Student: One helix of this MmcQ-like protein from Corynebacterium carries a glycine, leaving a spot with no side chain in the site a nanobody is meant to cover.

The target is: MDLHHVGREHALSLVQATKEYPFGPETEVFKIRGKMFLYISMHEGEPIITLKADPEIGASLRSSFPSITPGYHMNKIHWISIRNGERITEDLVVGLVETSYHLVVSSLPKSKRP

The starting nanobody is: QLQLVESGGGLVQPGGSLRLSCEASGFTFVKDVMGWYRQAPGKQRELVAFILPDGVAIYADSVKGRFTISRDNAKNTVYLQMNSLRPEDTAIYYCAKAGVLYRIFRRDLPDYWGKGTPVTVSS

This is the structural model for those sequences.
Amino acid sequence: MDLHHVGREHALSLVQATKEYPFGPETEVFKIRGKMFLYISMHEGEPIITLKADPEIGASLRSSFPSITPGYHMNKIHWISIRNGERITEDLVVGLVETSYHLVVSSLPKSKRP
Amino acid sequence: QLQLVESGGGLVQPGGSLRLSCEASGFTFVKDVMGWYRQAPGKQRELVAFILPDGVAIYADSVKGRFTISRDNAKNTVYLQMNSLRPEDTAIYYCAKAGVLYRIFRRDLPDYWGKGTPVTVSS
């Protein structure tokens, strides 16, 4: 599965999502109202995506999937990193990107939500 | 129209097994995230397991390794196989329709759930 393509295309479909390249073309950061909800990057030669998850859900995901680890360079409680692996499907990736977006939106002042 | 009908609950001794079934109608089952929740007396309803349309399953830590969620899209049915049951698994178990993944984790989600099926684990 093309992890970067799936994550990127779904993030671009989300209302008022924006993309930036703060560390050059190989690192894509997606934001809503200036707050990050998805990183697309490489880690040790492997494609990864990093996104926000509820702490309880993030813990369950990390314990269920070897390919899901604490967020690289992020708050380890609220962020997870995903690489390809067993049971890492397009449906899961799409759902997790969308979940991260909504978590970030819910943290915005009501007047700034889309 | 929309219905979720749970079955398979009952009384069982510790260490025993039960298989819960949930037949669904009135929506596009094959495209929905489905789950099982439970509520013990005096406690809040908690997530047990959920399963994506493609069959990927995720479990609460308290049931991991003992419970298995599965789905049969041809029969519009979701199952929960519960093994190595413990007294703390005693609860009313609810089948739930979430639609999409992020609704599983909202406080007032899922979109709809059934009447529940009681499970009692005691000697």

With each chain numbered sequentially, rather than by an antibody scheme, what lies against that glycine?

Tutor: Binder L101, in CDR3, rests on that residue, G95. Nearby, binder Y102 meets target E98, T99 and H102, and binder F105 meets target I57 and T99. From CDR2, L52, D54, V56 and I58 cover target L61, F65, T89, D91 and L92, while framework D61 and K64 hydrogen-bond to target serines. All the structures and outcomes we discuss are computed, not measured.

Student: Each step builds on the incumbent, the best design so far. Does P53→R make the nanobody bind better?

Tutor: No, predicted binding stays about the same. In CDR2, the proline only grazes target D91, whereas arginine forms a salt bridge with it. Binder K64 gains a hydrogen bond to the backbone of target S63, but binder L52 loses its packing against D91, so the changes may cancel. The starting design remains the incumbent.

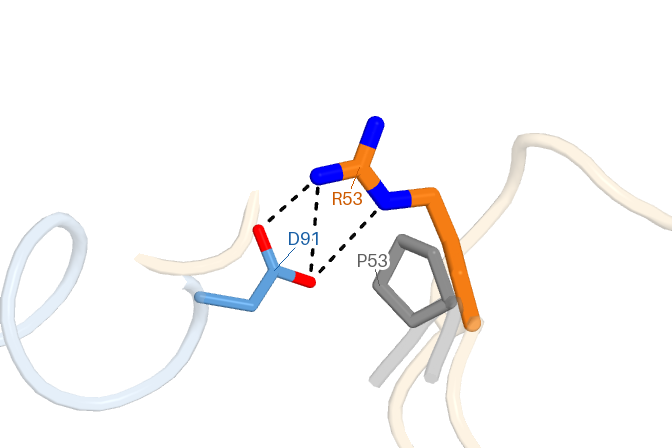
P53→R beside target D91, with the old side chain gray, the new one orange and target residues blue. Here and below, any dashes link polar atoms that lie close in one sampled model; the text counts only contacts that most of the models share.

Student: Could G99→T boost affinity?

Tutor: Yes, it is predicted to, and it is carried forward. Neither residue at this CDR3 position keeps a steady contact with the target, but binder Y102 gains a backbone hydrogen bond to the target's T99. Threonine is less flexible than glycine and may help hold the loop in shape.

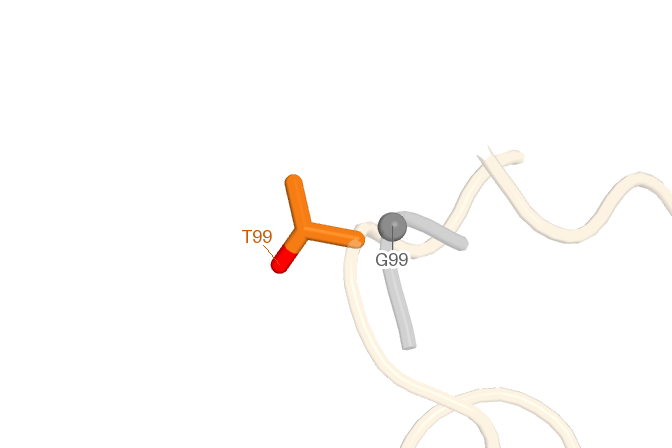
G99→T in the binder, with no target residue near enough to draw.

Student: Does V100→I strengthen binding?

Tutor: Yes, modelled binding strengthens, and the mutation joins the incumbent. Valine at this CDR3 position hardly reaches target E98, while the longer isoleucine packs against it, plausibly along the glutamate's carbon stem. Binder Y102 also picks up contact with target L103.

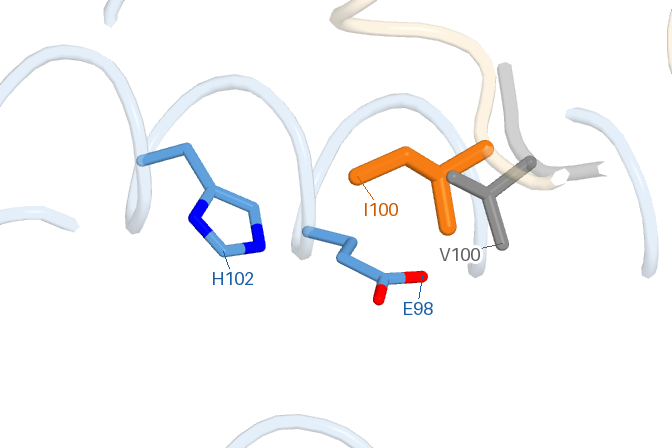
V100→I with target E98 and H102.

Student: Gain, loss or no change from L52→A?

Tutor: A large predicted loss, so leucine stays. This CDR2 residue lies against target D91 and L92. With alanine, the nanobody cannot be placed reliably on the target, so there are no new contacts to read. A methyl group is probably too small to fill the leucine's space.

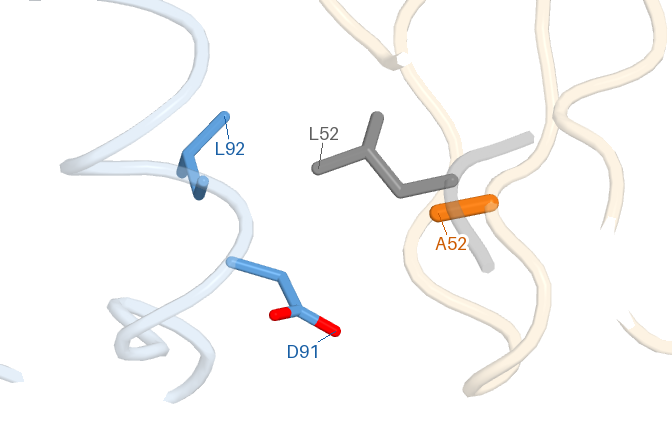
L52→A with target D91 and L92.

Student: Can I order Y102→N without worrying about losing binding?

Tutor: No, binding is expected to drop sharply. The binder's tyrosine lies across target T99, H102 and L103, with a backbone hydrogen bond to that threonine. Asparagine yields no trustworthy arrangement of the complex, presumably because a short amide cannot cover the helix as a broad ring does. The incumbent stands.

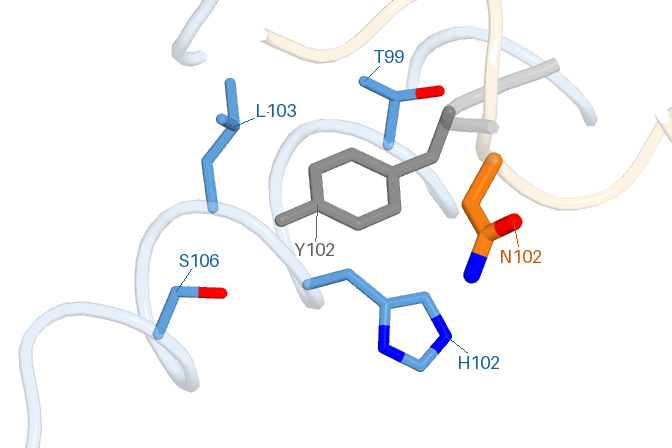
Y102→N with target T99, H102, L103 and S106.

Student: What does P53→R do to the strength of the complex now that the binder has T99 and I100?

Tutor: It strengthens the modelled complex, and this time it is kept. Proline's glancing contact with target D91 again becomes a salt bridge, now joined by a backbone hydrogen bond, and binder L52 loses no packing. That may explain the difference, and it suggests that a mutation's value depends on the rest of the design.

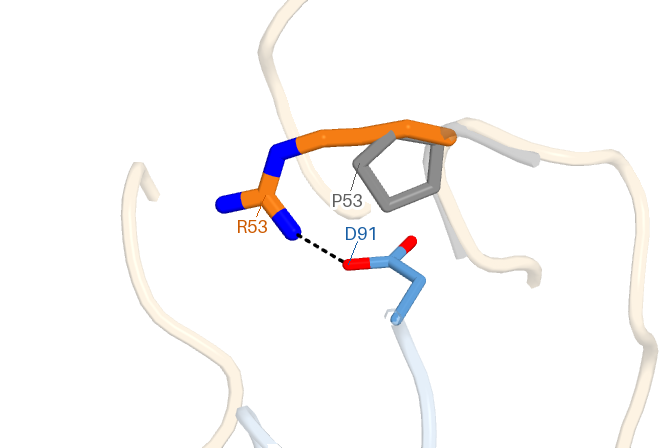
P53→R with target D91.

Student: Does L52→H make it bind better?

Tutor: No, predicted binding is far worse, and leucine is retained. Its packing on target D91 and L92 gives way to a complex too uncertain to interpret. Histidine has bulk but is flat and polar. Taken with alanine, this suggests the position needs both size and an aliphatic character.

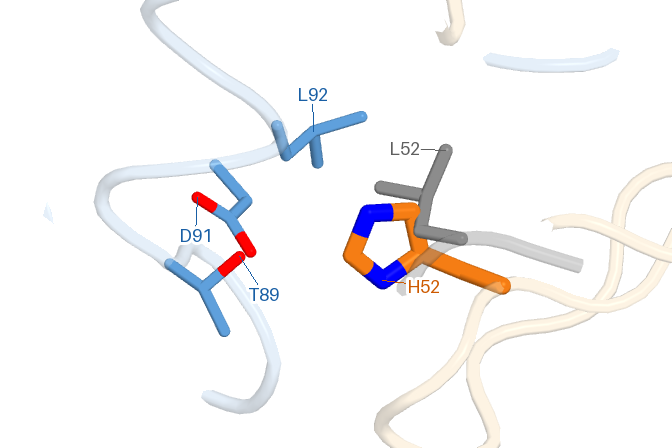
L52→H with target T89, D91 and L92.

Student: Could V56→T raise affinity?

Tutor: No, it lowers computed affinity, so valine stays. This CDR2 valine leans on target F65, while threonine only brushes target F65, R87 and T89. The side chains have nearly the same shape, so the likely cost is trading a methyl for a hydroxyl beside an aromatic ring.

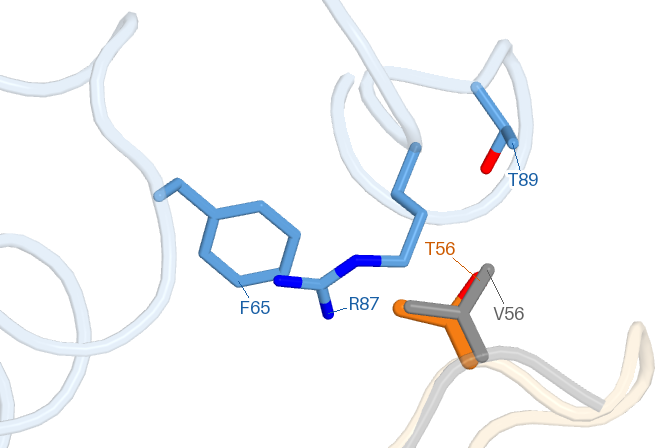
V56→T with target F65, R87 and T89.

Student: Does Y102→L tighten binding?

Tutor: No, binding is predicted to get much weaker, and the mutation is dropped. Where tyrosine spans target T99, H102 and L103, leucine leaves the nanobody without a dependable placement. Since asparagine also fares badly, I infer that the ring's reach or shape matters, and that hydrophobicity alone is insufficient.

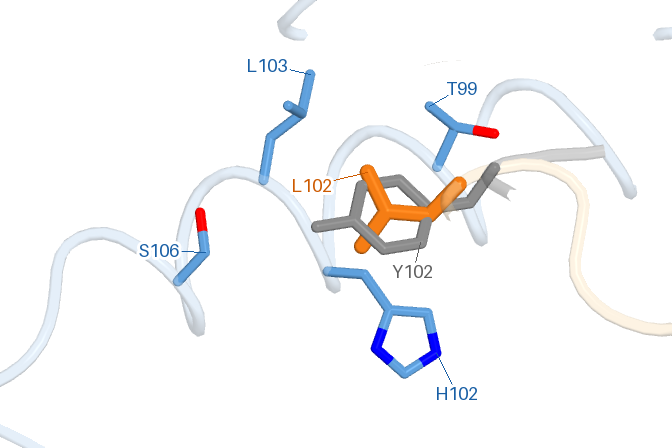
Y102→L with target T99, H102, L103 and S106.

Student: Is R106→N a gain, a loss or neither?

Tutor: Neither, in the predictions, so the incumbent keeps arginine. At this stage, that CDR3 residue only skims the target's D54 and S106, and asparagine makes no lasting contact. There seems to be little to lose.

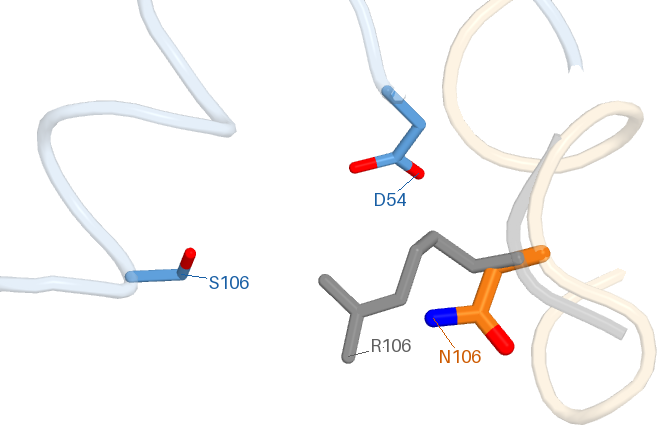
R106→N with target D54 and S106.

Student: Can I make F105→L without sacrificing binding?

Tutor: Yes, predicted binding improves greatly, giving a new incumbent. Phenylalanine in CDR3 touches target I57, L96 and T99, and leucine keeps only I57. However, neighbouring binder R106 now forms a salt bridge with the target's D54. The smaller side chain may let the loop settle into a better fit, even though it touches less itself.

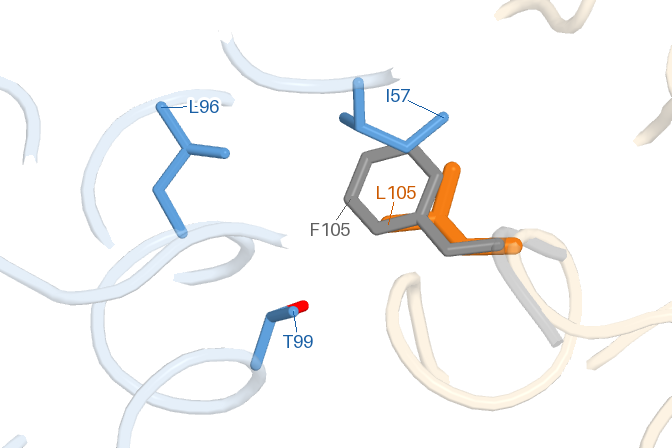
F105→L with target I57, L96 and T99.

Student: What does L101→N do to the complex?

Tutor: It weakens the predicted complex severely, so leucine stays. Leucine covers target G95, and with asparagine no reliable binding geometry emerges. Glycine can leave a shallow hollow on a helix that suits a nonpolar side chain. An amide there would probably shed water without finding replacement hydrogen bonds.

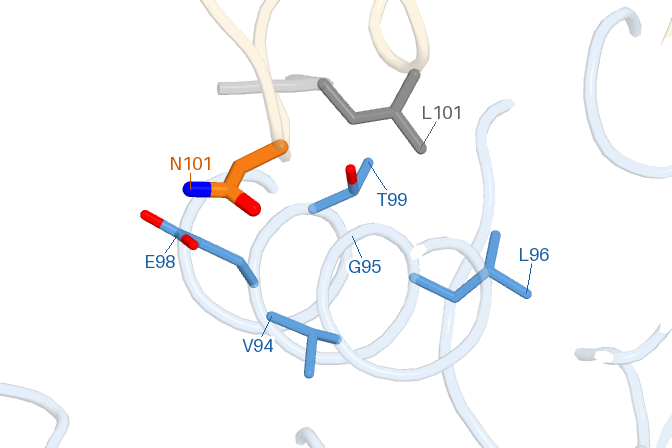
L101→N with target V94, G95, L96, E98 and T99.

Student: Do D32→N, I58→V and Y59→L together improve binding?

Tutor: Yes, computed binding goes up, and all three are carried forward. Position 32, in CDR1, has no stable target contact before or after. In CDR2, valine 58 keeps isoleucine's packing on target L61 and F65 and adds S60. Tyrosine 59 grazes target S60, and its replacement grazes S60 and S64. Elsewhere, binder V56 gains packing on target T89, and binder A57 a backbone hydrogen bond to target R87. CDR2 may sit more snugly, but no single mutation can take the credit.

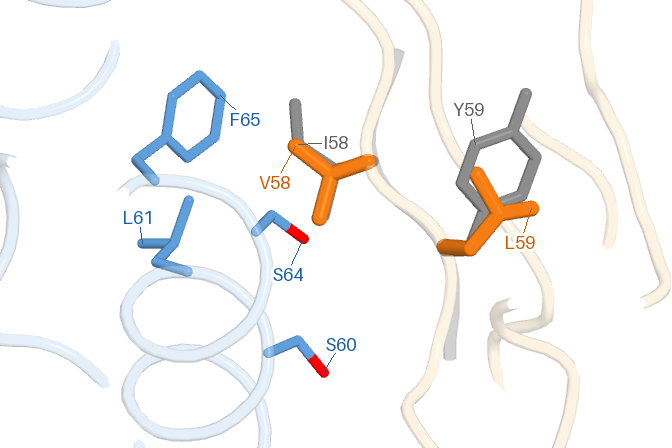
I58→V and Y59→L with target S60, L61, S64 and F65.

Student: Could R53→G boost affinity?

Tutor: No, it is expected to stay level, and arginine remains. Glycine gives up the salt bridge, packing and backbone hydrogen bond with target D91. Binder D54 also loses its backbone hydrogen bond to D91, while binder L101 gains contact with target L96. The salt bridge therefore looks dispensable, and the earlier gain may owe more to removing proline.

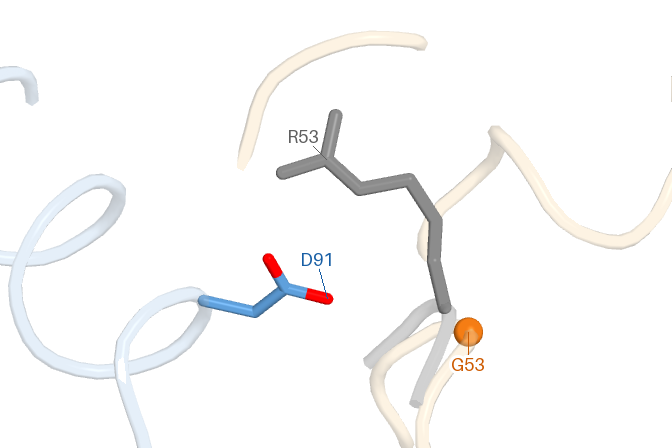
R53→G with target D91.

Student: Does R53→K strengthen binding?

Tutor: No, modelled binding is about the same, and the incumbent holds. Lysine reproduces arginine's salt bridge, packing and backbone hydrogen bond with target D91, as is reasonable for another long, positively charged side chain.

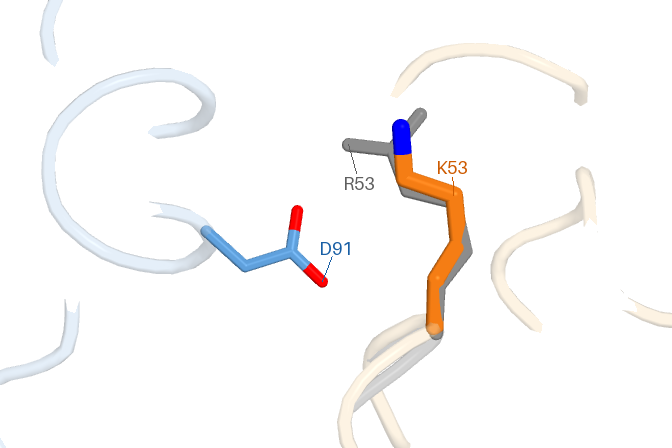
R53→K with target D91.

Student: Gain, loss or no change from R107→S?

Tutor: No appreciable change is predicted. Neither arginine nor serine at this CDR3 position engages the target steadily, which probably explains the tolerance. The mutation is not kept.

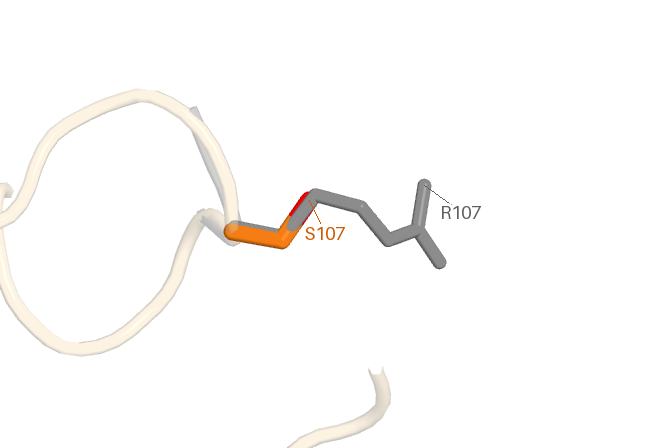
R107→S in the binder, with no target residue near enough to draw.

Student: Can I go back with V58→I without losing binding?

Tutor: Yes, predicted binding holds steady, though the incumbent keeps valine. Valine contacts target S60, L61 and F65, and isoleucine here contacts only F65. Since the reversal makes so little difference, I58→V alone is unlikely to explain the gain from the triple mutation.

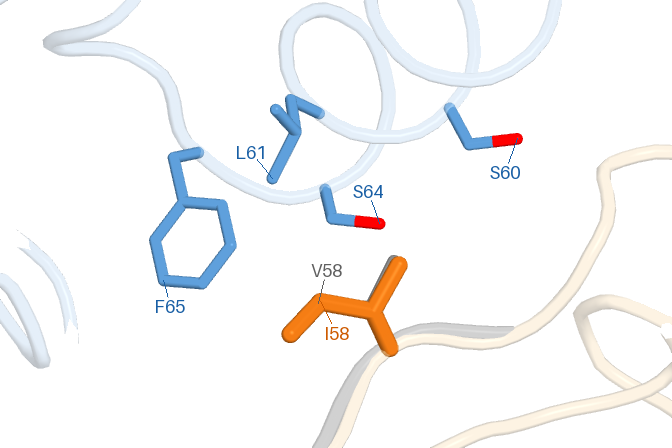
V58→I with target S60, L61, S64 and F65.

Student: What does L101→Y do to the strength of the complex?

Tutor: It greatly weakens the modelled complex, so leucine stays. Tyrosine still covers target G95 and extends to target L96 and T99, and binder L105 also reaches that threonine. But in CDR2, R53 stops packing on target D91, and binder D54 and A57 lose their backbone hydrogen bonds to target D91 and R87, respectively. The ring may be too large for the hollow, levering CDR2 out of position.

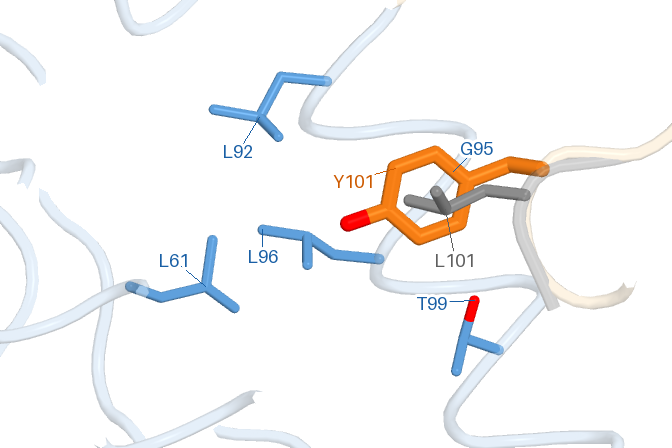
L101→Y with target L61, L92, G95, L96 and T99.

Student: Which design ranks highest overall?

Tutor: The one carrying D32→N, P53→R, I58→V, Y59→L, G99→T, V100→I and F105→L. It is predicted to bind far better than the starting design, and its interface is modelled with confidence.

Its sequence is: QLQLVESGGGLVQPGGSLRLSCEASGFTFVKNVMGWYRQAPGKQRELVAFILRDGVAVLADSVKGRFTISRDNAKNTVYLQMNSLRPEDTAIYYCAKATILYRILRRDLPDYWGKGTPVTVSS

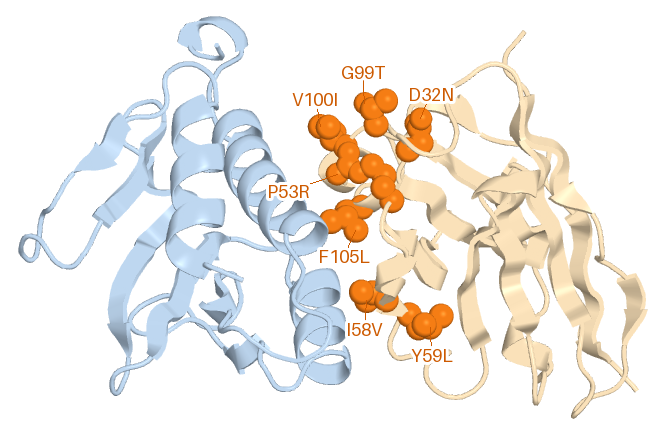
The whole final complex, with the target pale blue, the binder pale orange and side chains that differ from the start as orange spheres.

Student: So what does this target want from a binder?

Tutor: The predictions favor closely fitted, largely nonpolar side chains against its helices. The most sensitive binder positions are leucine 52 on target D91 and L92, leucine 101 over target G95, and tyrosine 102 across target T99, H102 and L103. In CDR3, they also favor threonine over glycine at 99, isoleucine at 100 against target E98, and leucine over phenylalanine at 105 against target I57. In CDR2, they favor covering target F65 with valine at 56 and either valine or isoleucine at 58.

Charge appears to matter less. Binder R53 and R106 pair with target D91 and D54, but lysine or glycine serves about as well at 53, and 106 is varied only before its salt bridge appears. The mutations to avoid, by these predictions, are those that shrink 52 or 102, put polar groups at 52, 56 or 101, or crowd the target's glycine with a large ring.